Interviewer: The target is 7,8-dihydroneopterin aldolase from Actinomycetota: MEIRVEGLEIYAHHGATAEERATGGRYVLDVVLFVSACRAGETDALADTIDYGAVVGRVVEVVRGDSYRLLERLATVVAEDLLARFPVDRVWVRVAKPQPPLDAVVAAAAVTVELTRPLT

The starting nanobody, numbered sequentially, is: QVQLVESGGGLVQAGGSLRLSCAASRSDVNIILMGWYRQAPGKQRELVADIYSAGVTKYADSVKGRFTIARDNAKNTAYLQMNSLKPEDTAVYYCNAHDLNLLGKELWGQGTQVTVSS

Designer: All structures and binding effects here are computed, not measured.

Interviewer: The first candidate pairs Y52K with L100W. In CDR2, Tyr52 packs against target Val77, Glu80 and Asp81, hydrogen-bonding to Asp81. In CDR3, Leu100 contacts target Leu83 and Arg117. Is binding better, worse or equivalent?

Designer: Worse, by prediction, with no reliable pose. Lysine may miss the ring's packing, or tryptophan may be too bulky; their effects can't be separated.

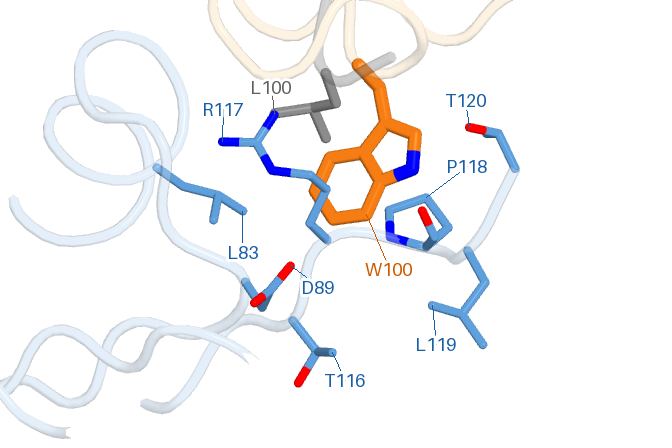
L100W laid onto the parent's pose near target Leu83 and Arg117, with the old side chain gray, the new one orange and target residues blue. Only one of the repeated predictions is pictured each time, with dashes for its possible hydrogen bonds; a bond that most other predictions lack is treated as absent in the text.

Interviewer: Next, Y52V replaces the same tyrosine, while D99S changes a CDR3 residue grazing target Arg117. Should these be avoided?

Designer: As a pair, yes: predicted binding drops, and the pose is uncertain. Valine lacks tyrosine's reach and hydroxyl, though D99S could also contribute.

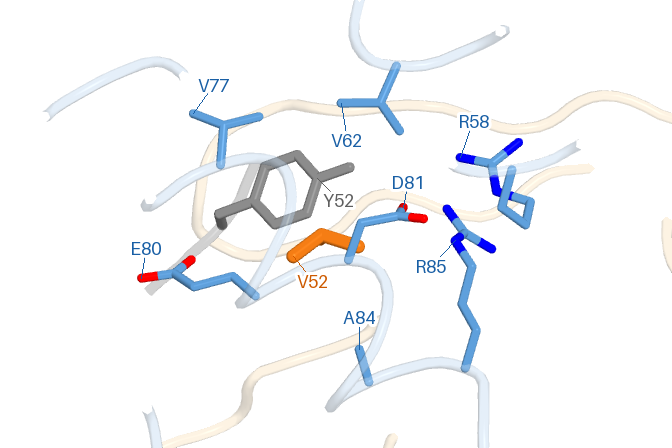
Y52V with target Val77, Glu80 and Asp81.

Interviewer: Leu103 in CDR3 rests against target Arg39, Pro87 and Arg117. How does L103G look?

Designer: Poor; modelled binding deteriorates, without a dependable pose. Removing the side chain probably sacrifices nonpolar packing and loosens the loop.

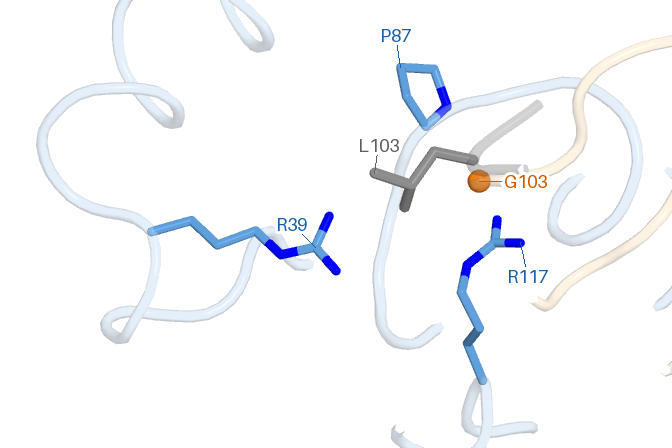
L103G laid onto the parent's pose near target Arg39, Pro87 and Arg117.

Interviewer: Evaluate A54S. Ala54, in CDR2, only brushes target Arg73, Thr76 and Glu80.

Designer: A better predicted binder. Serine hydrogen-bonds to target Glu80, so the gain likely comes from adding a polar partner with little extra bulk. This becomes the parent sequence.

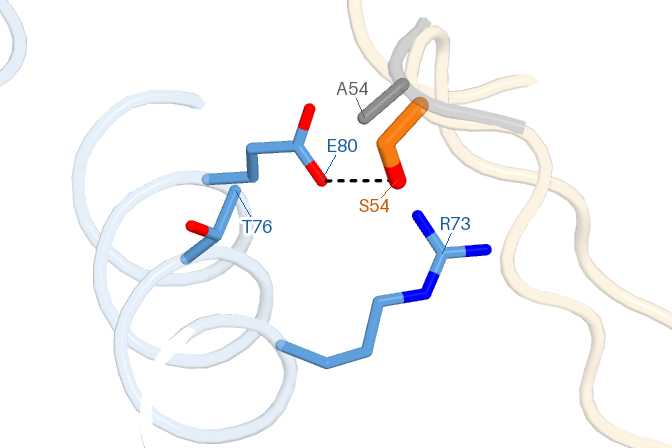
A54S with target Arg73, Thr76 and Glu80.

Interviewer: Neighboring Gly55 lightly touches target Arg73. Should G55I be avoided?

Designer: Yes, predicted binding falls sharply, and no convincing pose emerges. Glycine permits backbone angles that branched isoleucine resists, which this loop may need.

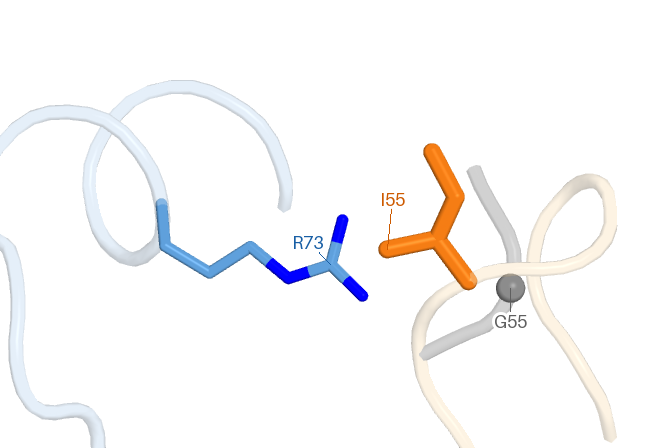
G55I laid onto the parent's pose near target Arg73.

Interviewer: Gly104 in CDR3 skims target Ala84, Arg85, Phe86 and Arg117. How does G104I look?

Designer: Very poor in the prediction, with no trustworthy placement. There may be too little room for a large side chain, or the loop may need glycine's flexibility.

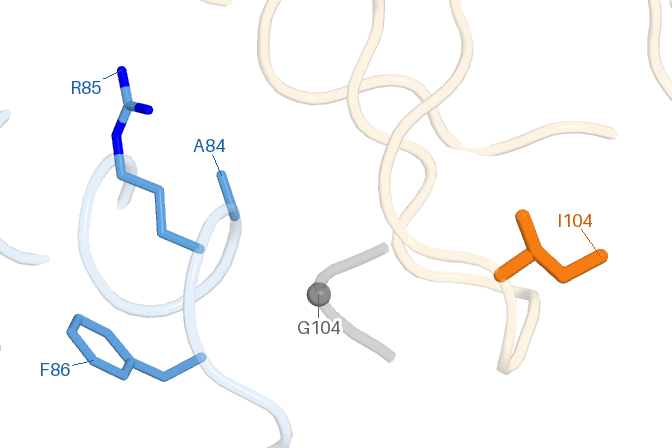
G104I laid onto the parent's pose near target Ala84, Arg85 and Phe86.

Interviewer: In the current parent sequence, Ser53 of CDR2 just grazes target Glu80. Is S53I better, worse or equivalent?

Designer: Better, as computed. Isoleucine makes the same faint contact, so the contacts don't explain the gain. S53I joins A54S in the parent sequence.

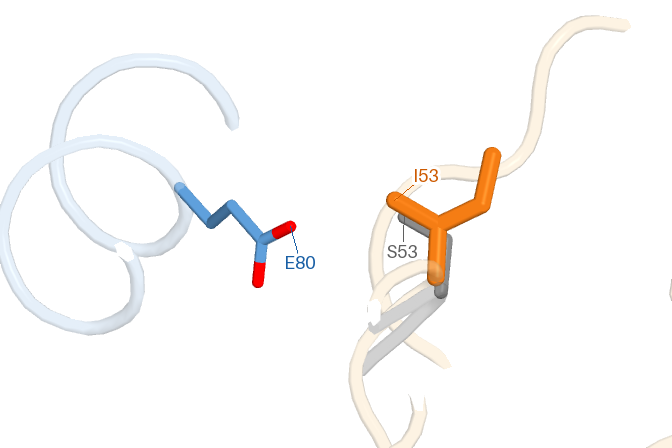
S53I with target Glu80.

Interviewer: Should V56P with L102S be avoided? Val56 in CDR2 sits against target Tyr68, Arg73 and Val77, while Leu102 in CDR3 has no consistent target contact.

Designer: In combination, yes; expected binding drops. Pro56 keeps target Arg73 and Val77 but loses Tyr68, and Ser102 gains no steady partner. Either the lost packing or an indirect effect on CDR3 could be responsible.

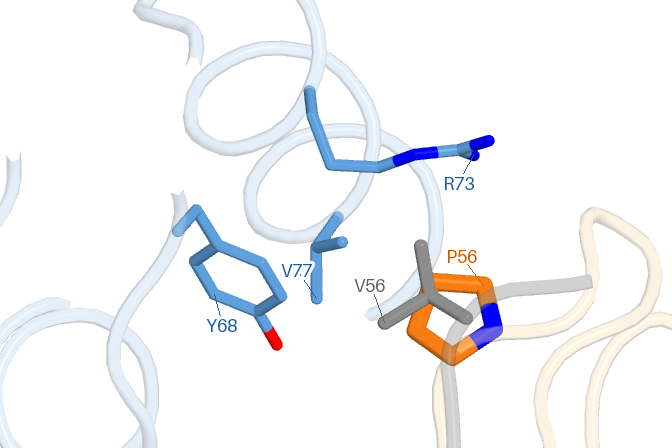
V56P with target Tyr68, Arg73 and Val77.

Interviewer: Leu103 now leans on target Pro87 and Arg117. How does L103V look?

Designer: Predicted binding deteriorates badly. Valine touches both residues too, so the contacts don't account for it. Since glycine also fares worse, leucine's length may matter.

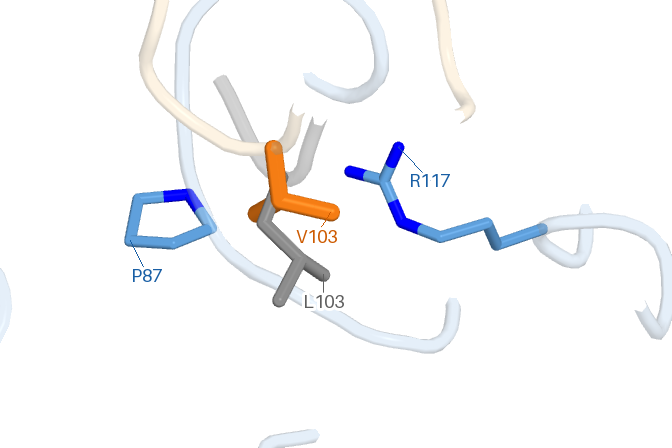
L103V with target Pro87 and Arg117.

Interviewer: Evaluate D50E with V56P. Asp50 in CDR2 forms a salt bridge with target Arg85, and Val56 still contacts target Tyr68, Arg73 and Val77.

Designer: A better binder in the model. Glu50 keeps the salt bridge, despite sitting near the like-charged target Asp81, and Pro56 retains all three packing partners. Glutamate's reach or proline's rigidity may help, but neither is tested alone. Both enter the parent sequence.

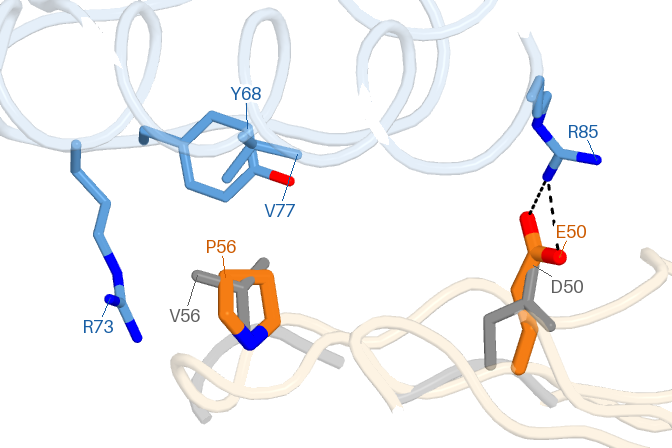
D50E and V56P with target Tyr68, Arg73, Val77 and Arg85.

Interviewer: Leu33 in CDR1 packs against target Ala84, and Gly104 brushes the target's Ala84 to Pro87 stretch and Arg117. Should L33F with G104Y be avoided?

Designer: Yes, computed binding plunges, leaving no credible pose. Either ring could crowd the area around target Ala84. The result echoes G104I, but L33F's share is unknown.

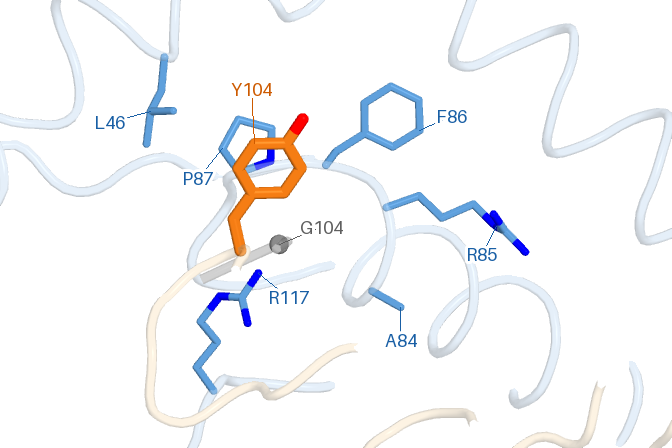
G104Y with target Ala84, Arg85, Phe86, Pro87 and Arg117.

Interviewer: How does Y52L look alone? Tyr52 still lies against target Val77, Glu80 and Asp81, with its hydrogen bond to Asp81.

Designer: Very poor; predicted binding falls steeply and the pose is unresolved. Leucine is hydrophobic but has neither a flat ring nor a hydroxyl, suggesting that greasiness alone is insufficient.

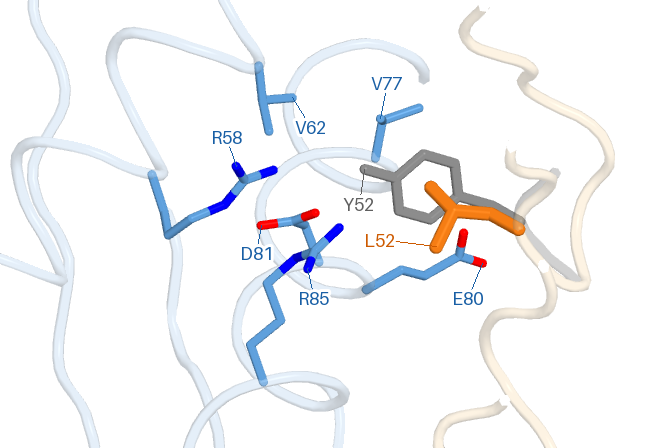
Y52L with target Val77, Glu80 and Asp81.

Interviewer: Thr57 in CDR2 makes glancing contact with target Asp66. Is T57N better, worse or equivalent?

Designer: Much worse, by prediction. Asparagine grazes the same residue, so the contacts offer no explanation. Threonine favors extended strands and may support the nanobody's local shape.

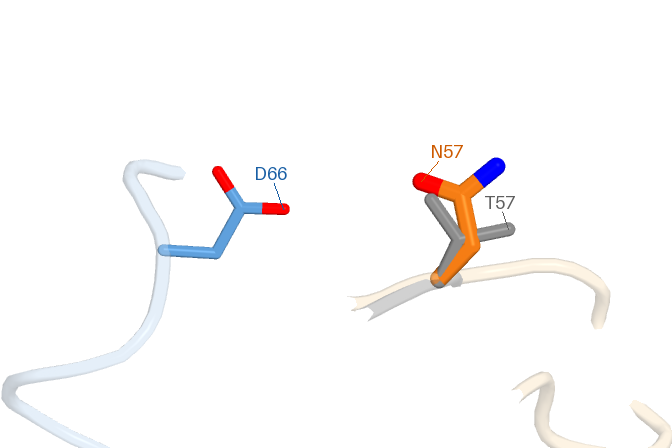
T57N with target Asp66.

Interviewer: Y52H puts a different ring where tyrosine meets target Val77, Glu80 and Asp81. Should it be avoided?

Designer: Yes, modelled binding drops heavily, with no reliable pose. Histidine can hydrogen-bond but is shorter. Taken with the other replacements, this suggests the site needs tyrosine's size and hydroxyl together.

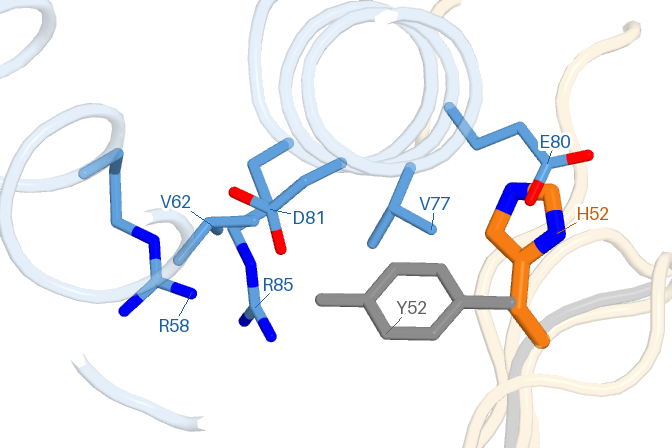
Y52H laid onto the parent's pose near target Val77, Glu80 and Asp81.

Interviewer: His98 in CDR3 packs against target Ala84 and Arg85 and hydrogen-bonds to the Ala84 backbone. How does H98L look?

Designer: Far weaker in predicted binding, and no pose is dependable. Leucine's side chain can't make that hydrogen bond, which plausibly anchors CDR3 near the end of the target helix.

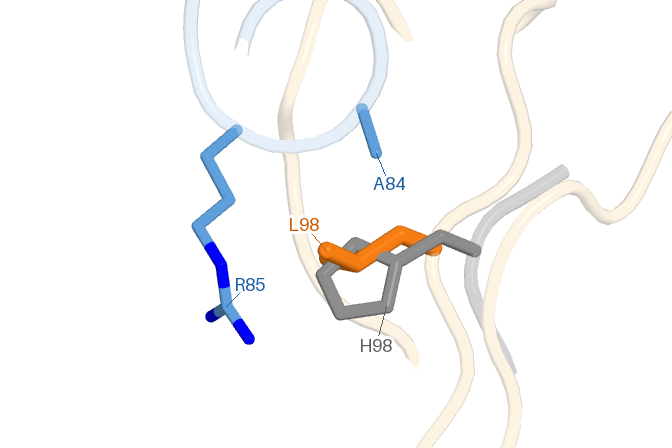
H98L with target Ala84 and Arg85.

Interviewer: Evaluate G104F, where glycine skims target Ala84 through Pro87, plus Arg117.

Designer: A much worse predicted binder. Phenylalanine does pack against target Pro87, but that contact apparently can't repay the cost of added bulk or lost flexibility, consistent with the isoleucine and tyrosine candidates.

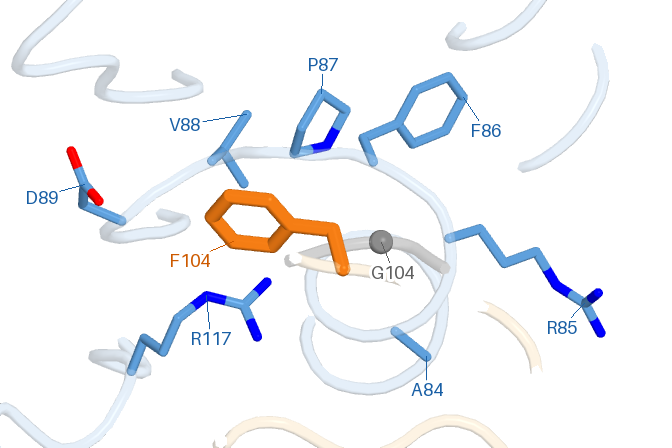
G104F with target Ala84, Arg85, Phe86, Pro87 and Arg117.

Interviewer: Which design comes out best?

Designer: The one carrying D50E, S53I, A54S and V56P, all in CDR2. Its predicted binding is far better than the starting nanobody's, though the modelled interface is only moderately certain. Its sequence is: QVQLVESGGGLVQAGGSLRLSCAASRSDVNIILMGWYRQAPGKQRELVAEIYISGPTKYADSVKGRFTIARDNAKNTAYLQMNSLKPEDTAVYYCNAHDLNLLGKELWGQGTQVTVSS

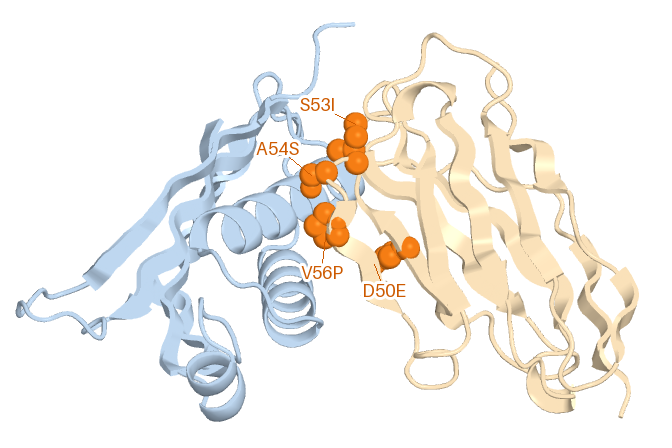
The final complex, with the target pale blue, the binder pale orange and side chains that differ from the start as orange spheres.

Interviewer: What does this target want from a binder?

Designer: The predictions favor a close fit along the target helix spanning Arg73 to Arg85. Binder Tyr52 supplies a ring and hydroxyl against target Val77 and Asp81, while His98 hydrogen-bonds to the target's Ala84 backbone. A small polar residue suits binder position 54, where serine ends up hydrogen-bonding to both target Arg73 and Glu80. Opposite charges pair binder Glu50 with target Arg85, and binder Lys58 with target Glu61.

Nonpolar side chains complete the modelled interface. Binder Ile32 and Leu33 cover target Ala84, Pro56 meets target Tyr68 and Val77, and Leu100 and Leu103 lie against target Arg117, also reaching Leu83 and Pro87 respectively. Isoleucine is favored at binder position 53, for unclear reasons.

Within the binder, the predictions argue against replacing Tyr52 or His98, shortening Leu103, swapping Thr57 for asparagine, or putting bulky side chains in place of Gly55 and Gly104, however lightly those glycines touch the target.